# Side-chain mutations in a minibinder against a Gardnerella DUF1828 protein

Target, a DUF1828 domain-containing protein from Gardnerella: MSASNVAFNIPALLDDYTSWLRESSTVERIGEWNKITLPLPDCSGDDLVFYVRIDRGNSVAFTDDGYIFATLEHKGISIAEKRLERVRCLVRSYGVNITNNGEVTLDTEDSYANALNRYVQALLSFNSMNLDVI

Starting binder, a helical miniprotein of 75 residues: HSAEERRLRLKEYRRIADQLAAQLANEREEVAEEDPEAVGAFEDASYAFVRENYPDPELRERILALLDRAFGRRQ

A model of the two together, with the target as the first chain:
């Protein structure tokens, strides 16, 4: 046993992060949907919130219930036409869609962890883009 | 009013709507277990309750939209 083994405990770092992430997250059932709160900042610096439903046949559905668009509207930021096209292109790289009502959605048969990871990436990317667009 | 005040209001409205929708969804499950034929009437009464008791249109519309999701009426 050497001092270098004690100094290089990267697996423990990853375990600490994932444990912290799970402990800092909440799940709340609302009918067939589950509200998930993650300790990651949304565009307002609040915890990231979205909703998940597990469908028949192992498909999973994600939505933010239009919250990002509602937040932008309260800030006076209009997402229409070219801005909407730009945001759609951004999130589409993760397989994520934006409905005409401003709802950010993903429906997929991918593994639940992969789908969750992609959806969260899309929301964080959208939130970052909002800070640049004003 | 300030951008921070508007943000806090939207956050509070989401919290209220989620809590109410969860409560009504739980009651719906109890109705479904006891008398499945009464579920539709319970849902209609839930919408009517919200329309009658939440006069602020921003909060009311958020609650109604979330009930659509909770009751499985969302397309």
């Amino acid at each position: 046993m050497s001092a270098s083994n004690v100094a290089f405990n990267i697996p423990a770092l990853l375990d600490d992060y994932t444990s912290w992430l799970r402990e800092s997250s909440t799940v709340e059932r609302i009918g067939e949907w589950n509200k998930i709160t993650l300790p990651l900042p949304d565009c307002s610096g609040d915890d990231l919130v979205f909703y998940v439903r597990i469908d028949r046949g192992n498909s999973v559905a994600f939505t933010d219930d239009g919250y990002i668009f509602a937040t932008l509207e309260h800030k006076g930021i209009s997402i229409a036409e070219k801005r909407l096209e730009r945001v759609r292109c951004l999130v589409r790289s993760y397989g994520v869609n934006i409905t005409n009502n401003g709802e950010v959605t993903l429906d997929t048969e991918d593994s639940y962890a992969n789908a969750l990871n992609r959806y969260v990436q899309a929301l964080l990317s959208f939130n970052s883009m909002n800070l640049d667009v004003i | 009013h300030s951008a921070e005040e508007r943000r806090l209001r939207l956050k509070e409205y989401r919290r209220i709507a989620d809590q109410l929708a969860a409560q009504l969804a739980n009651e719906r499950e109890e109705v479904a277990e006891e008398d499945p034929e009464a579920v539709g009437a319970f849902e209609d009464a839930s919408y009517a309750f919200v329309r009658e008791n939440y006069p602020d249109p921003e909060l009311r519309e958020r609650i109604l939209a979330l009930l659509d999701r909770a009751f499985g009426r969302r397309q």

The target site has a helical side, bearing Y67, A70, T71, H74 and K75, and a stretch of strands that includes I30, W33, K35, V49, Y51 and E103. Loops add the acidic D42, D46 and D65. The binder faces this surface with helices 1 and 3.

All structures and binding outcomes here are computed predictions, not experimental measurements. Each trial makes one mutation in the baseline, the best binder so far, and is judged against it.

## Trial 1: A21->Y

A21->Y, in helix 1, gives a poorer predicted binder and is dropped. The alanine only grazes target I30, and the tyrosine cannot be placed reliably. The ring may be too bulky for the space, though its uncertain position leaves the cause open.

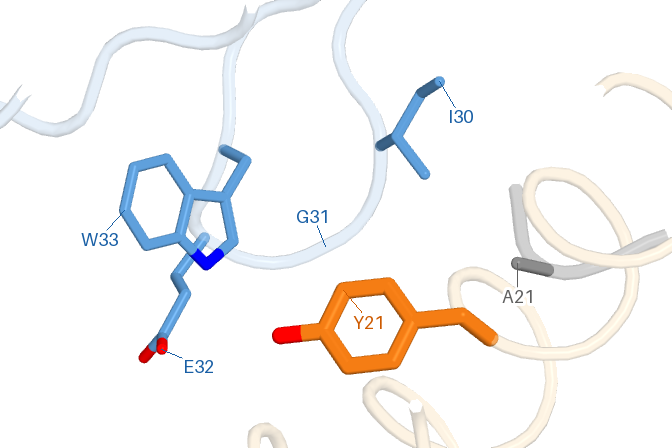
Binder A21->Y near target I30, G31, E32 and W33, with the old side chain gray, the new one orange and target residues blue. Dashes in these pictures mark polar contacts in a single prediction; a bond that most other predictions lack is treated as absent in the text.

## Trial 2: R74->N

With R74->N, in the binder's C-terminal tail, predicted binding is about the same, and the baseline stands. The arginine forms salt bridges with target D65 and E103, whereas asparagine merely brushes target R53. Binder R14 gains hydrogen bonds to target Y51 and the backbone of target D64, which may offset the loss.

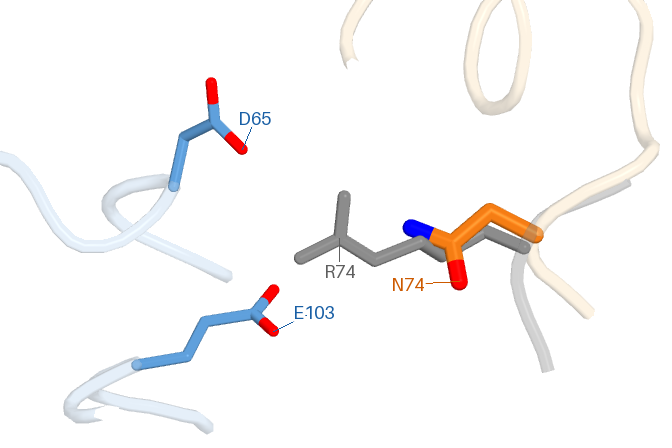
Binder R74->N with target D65 and E103.

## Trial 3: R62->W

R62->W, in helix 3, leaves predicted affinity essentially unchanged and is not kept. Arginine makes glancing contact with target D65, Y67 and A70, while tryptophan rests against Y67 and A70. The closer fit of the ring brings no evident net benefit.

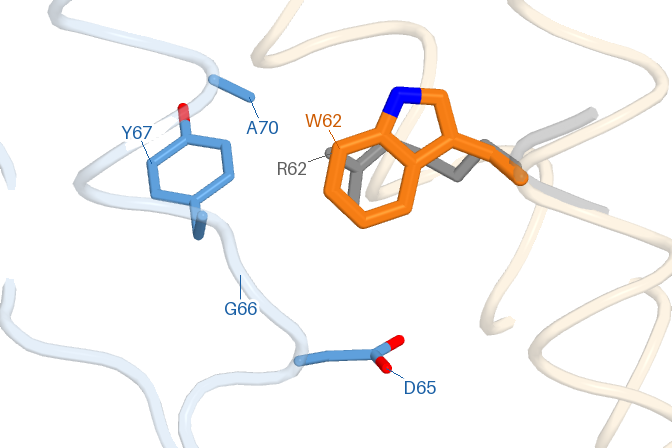
Binder R62->W beside target D65, Y67 and A70.

## Trial 4: L66->Q

The modelled interface improves with L66->Q, in helix 3, and this variant becomes the baseline. Leucine lightly touches target D65, and glutamine lightly touches both D65 and target Y51. Binder A22 also settles against target I30. A neutral amide may suit the neighbouring carboxylate better than a hydrocarbon does, although the direct contacts are too faint to establish this.

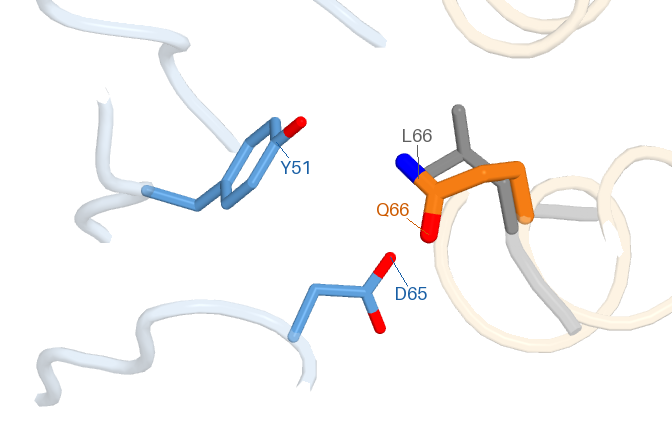
Binder L66->Q with target Y51 and D65.

## Trial 5: A65->R

A65->R, also in helix 3, makes predicted binding stronger and is carried forward. Alanine has no persistent contact with the target. The longer, positively charged arginine lies against target D65 and forms a salt bridge with it, while binder R74 loses its own bridge to that aspartate. A charge presented from a helix may be a steadier partner than one on the tail.

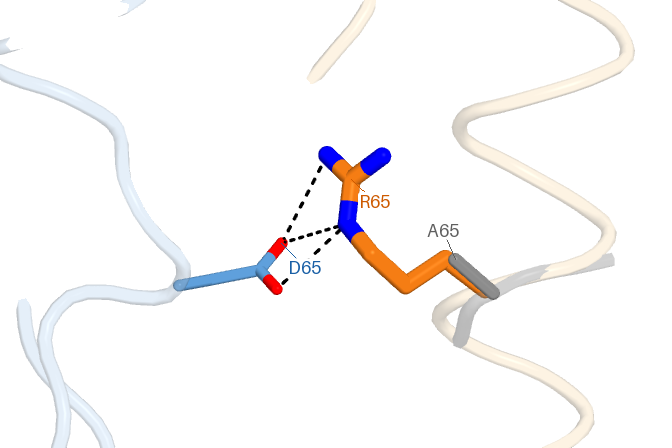
Binder A65->R and target D65.

## Trial 6: R62->A

Predicted affinity is lower after R62->A in helix 3, so arginine stays. In this baseline it skims target A70 and H74, and alanine keeps no lasting contact. Since tryptophan is tolerated here on an earlier baseline, the position seems to need size or reach more than a particular charge.

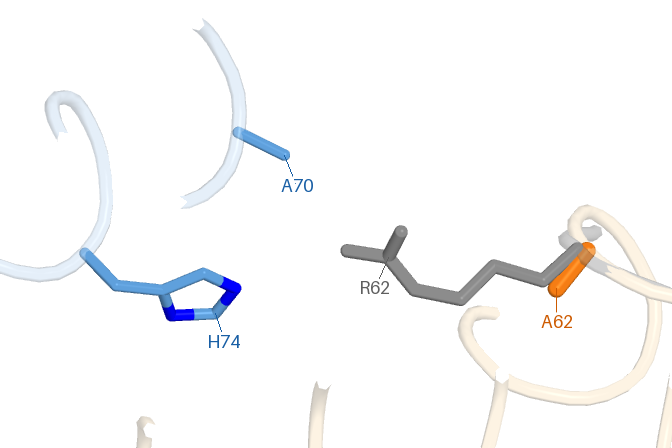
Binder R62->A near target A70 and H74.

## Trial 7: R7->V

R7->V, in helix 1, yields a better predicted binder and joins the baseline. Arginine lies against target S44 and pairs with target D46. Valine instead nestles against T71 and K75 on the target's helical side, and binder R62 gains a salt bridge with target D65. Compact nonpolar packing, together with that new bridge, appears to outweigh the ion pair given up.

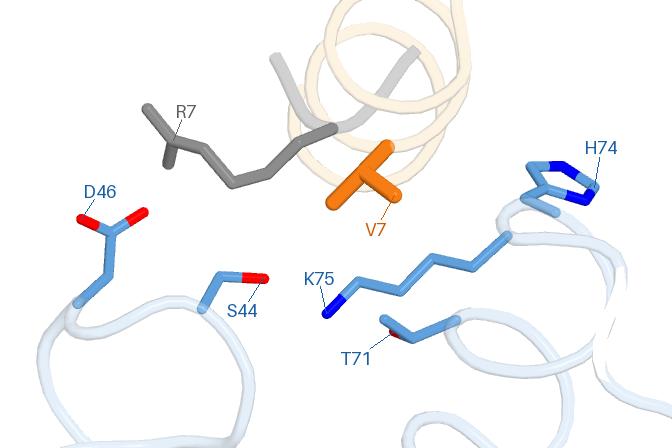
Binder R7->V among target S44, D46, T71, H74 and K75.

## Trial 8: A3->R

A3->R, near the start of helix 1, makes little difference to predicted binding, and alanine is retained. Alanine sits at the fringe of target H74 and K75. Arginine leans on K75 and hydrogen-bonds to its backbone. The cost of ordering a flexible side chain beside another positive charge may cancel the gain.

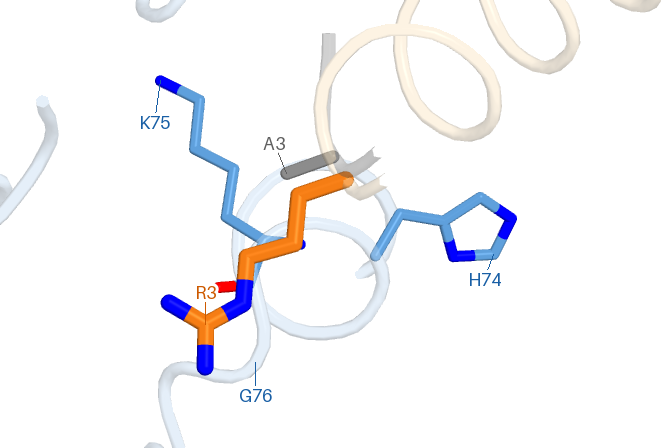
Binder A3->R with target H74, K75 and G76.

## Trial 9: L10->R

The modelled interface deteriorates sharply with L10->R, in helix 1, and the mutation is discarded. Leucine fits against target Y67, A70, T71 and H74. Arginine keeps only A70 and H74, and the hydrogen bond from binder E58 to target H74 disappears. This patch probably favors a branched hydrocarbon because a charged group is costly to withdraw from water.

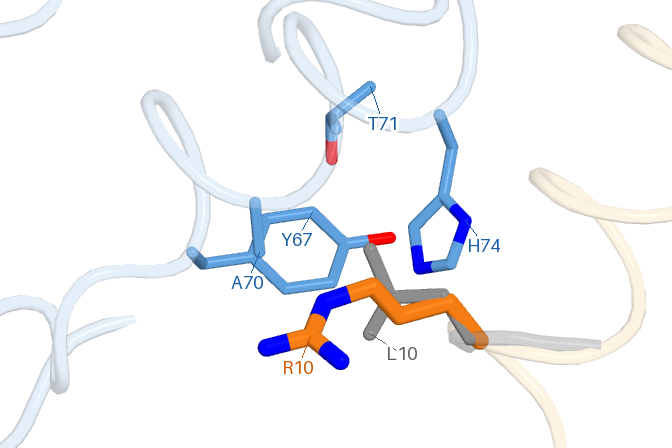
Binder L10->R beside target Y67, A70, T71 and H74.

## Trial 10: R14->L

After R14->L, one turn further along helix 1, predicted binding is weaker and the baseline holds. Arginine spans target V49 and Y67, but leucine reaches only Y67, and binder R62 loses its bridge to target D65. New hydrogen bonds, from binder K11 to target Y67 and from binder R65 to the target D65 backbone, apparently fail to compensate. The arginine's length may be what matters.

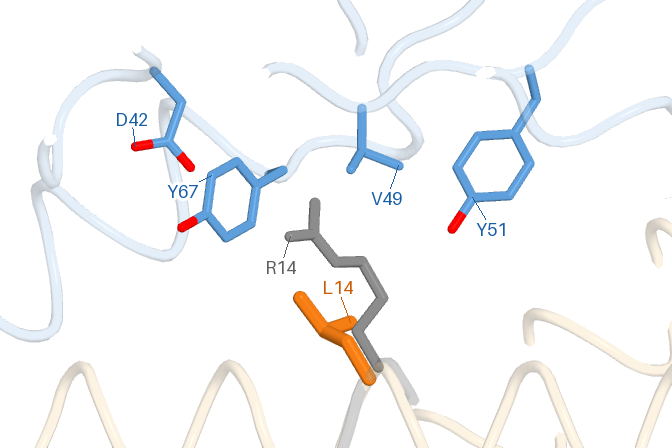
Binder R14->L with target D42, V49, Y51 and Y67.

## Trial 11: D18->K

D18->K, in helix 1, produces a much poorer predicted binder and is rejected. Aspartate sits against target I30, K35 and Y51, forming a salt bridge with K35 and a hydrogen bond with Y51. The new lysine has no well-defined position. Reversing the charge probably forfeits these polar links and introduces repulsion from target K35.

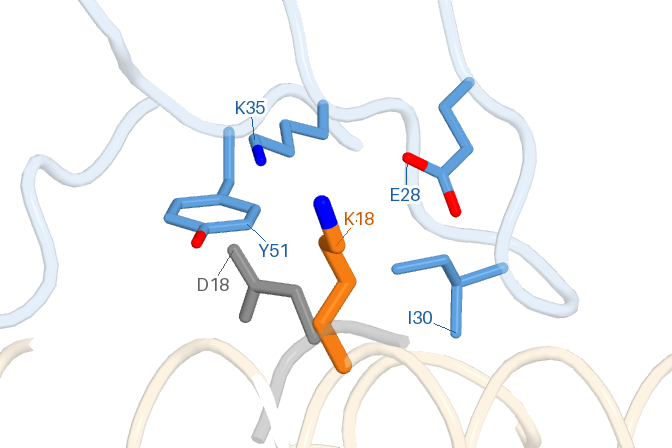
Binder D18->K near target I30, K35 and Y51.

## Trial 12: Q66->E

Q66->E, in helix 3, lowers predicted affinity, so glutamine remains. Glutamine makes marginal contact with target I30, Y51 and D65. Glutamate has nearly the same shape but brings a negative charge close to D65, making repulsion the likely cause. The neutral amide thus fares better than either leucine or the acid.

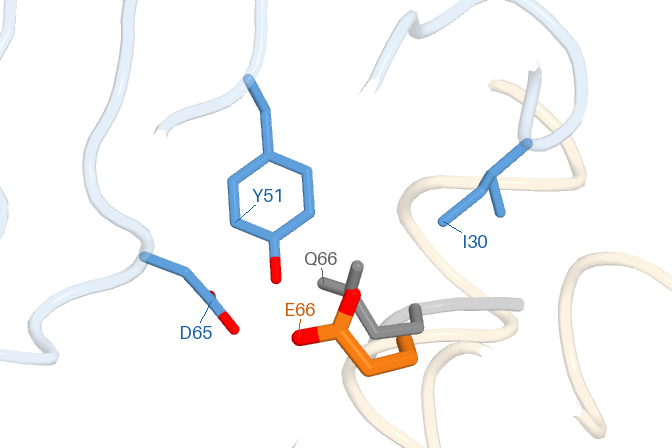
Binder Q66->E with target I30, Y51 and D65.

## Trial 13: H1->N

Predicted binding holds level with H1->N, at the binder's N-terminus, and the baseline is unchanged. Neither histidine nor asparagine engages the target consistently, as expected of a position outside the interface.

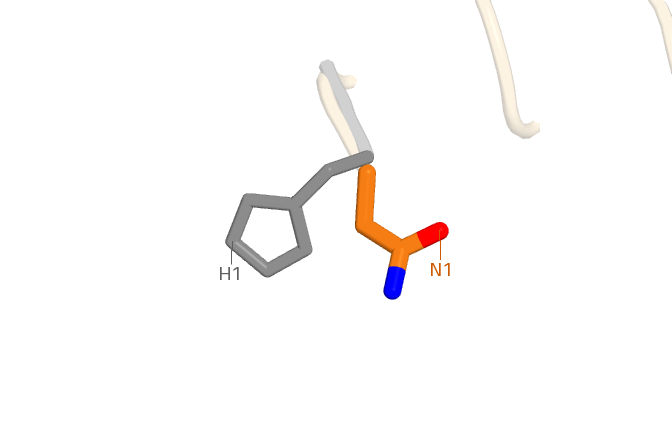
Binder H1->N, with no target residue near enough to draw.

## Trial 14: R69->P

With R69->P, in helix 3, predicted binding is far weaker, and arginine is kept. Both residues lie against target W33, but proline cannot form the arginine's salt bridges with target D65 and E103. Binder A70 also loses contact with target I30. Proline lacks a backbone hydrogen-bond donor and tends to disrupt helices, so distortion and lost charge may both contribute.

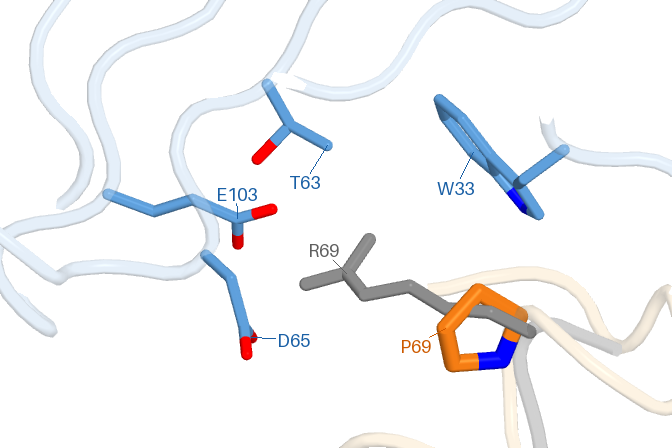
Binder R69->P among target W33, T63, D65 and E103.

## Trial 15: K11->I

K11->I, in helix 1, causes the modelled interface to deteriorate and is set aside. Lysine forms salt bridges with target D42 and D46 and runs alongside D46 and target Y67. Isoleucine retains only packing against D46, and binder R62 loses its bridge to target D65. Binder R14 gains packing against target Y51 and hydrogen bonds to it and the target V49 backbone, but the lost charge pairing seems to matter more.

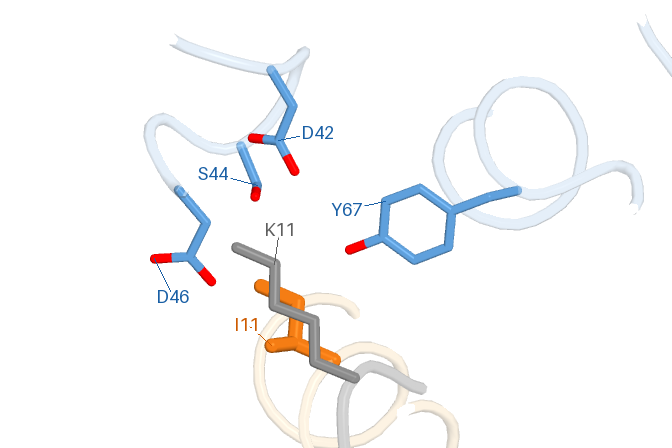
Binder K11->I with target D42, S44, D46 and Y67.

## Trial 16: A70->N

A70->N, in helix 3, gives a comparable predicted binder and is not adopted. Alanine and asparagine both rest on target I30, which suggests room for a somewhat larger side chain. Binder R62 gains a hydrogen bond to the target D65 backbone without evident benefit.

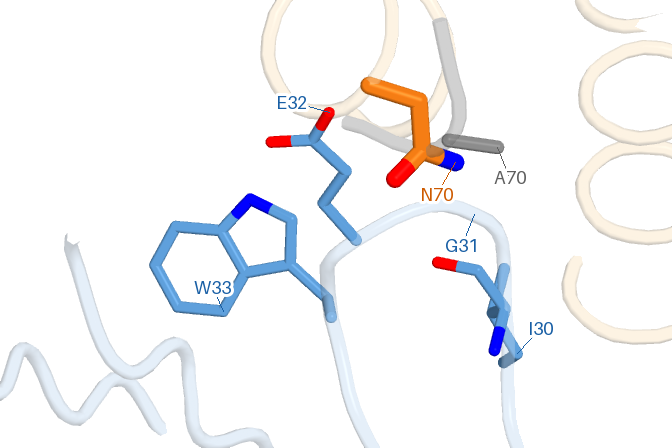
Binder A70->N near target I30, G31, E32 and W33.

## The design with R7->V, A65->R and L66->Q

The best design overall: HSAEERVLRLKEYRRIADQLAAQLANEREEVAEEDPEAVGAFEDASYAFVRENYPDPELRERILRQLDRAFGRRQ

With these three mutations it is a far better predicted binder than the starting sequence, and its interface is modelled with confidence.

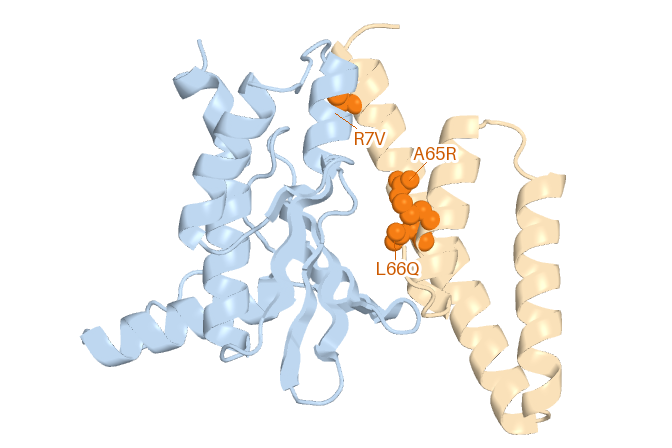
The whole final complex, with the target pale blue, the binder pale orange and the side chains that differ from the start as orange spheres.

## What this target wants from a binder

The predictions point most strongly to binder L10, D18 and R69. They favor a nonpolar side chain at 10 against the target's helical patch, an acid at 18 facing target K35 and Y51, and a long, helix-compatible base at 69 reaching target D65 and E103.

Around these, helix 1 does best with a compact hydrophobic residue at 7, a positive charge at 11 for target D42 and D46, and a long side chain at 14 across target V49 and Y67. On helix 3, the predictions favor surrounding target D65 with a large residue at 62, arginine at 65 and a neutral amide at 66. Binder positions 1, 3, 70 and 74 are indifferent to the mutations tried, even where new contacts appear.

The predictions disfavor, most severely, a positive charge at binder 10 or 18 and proline at 69. They also argue against an acid at 66, shorter aliphatic residues at 11 or 14, truncation at 62 and a bulky ring at 21.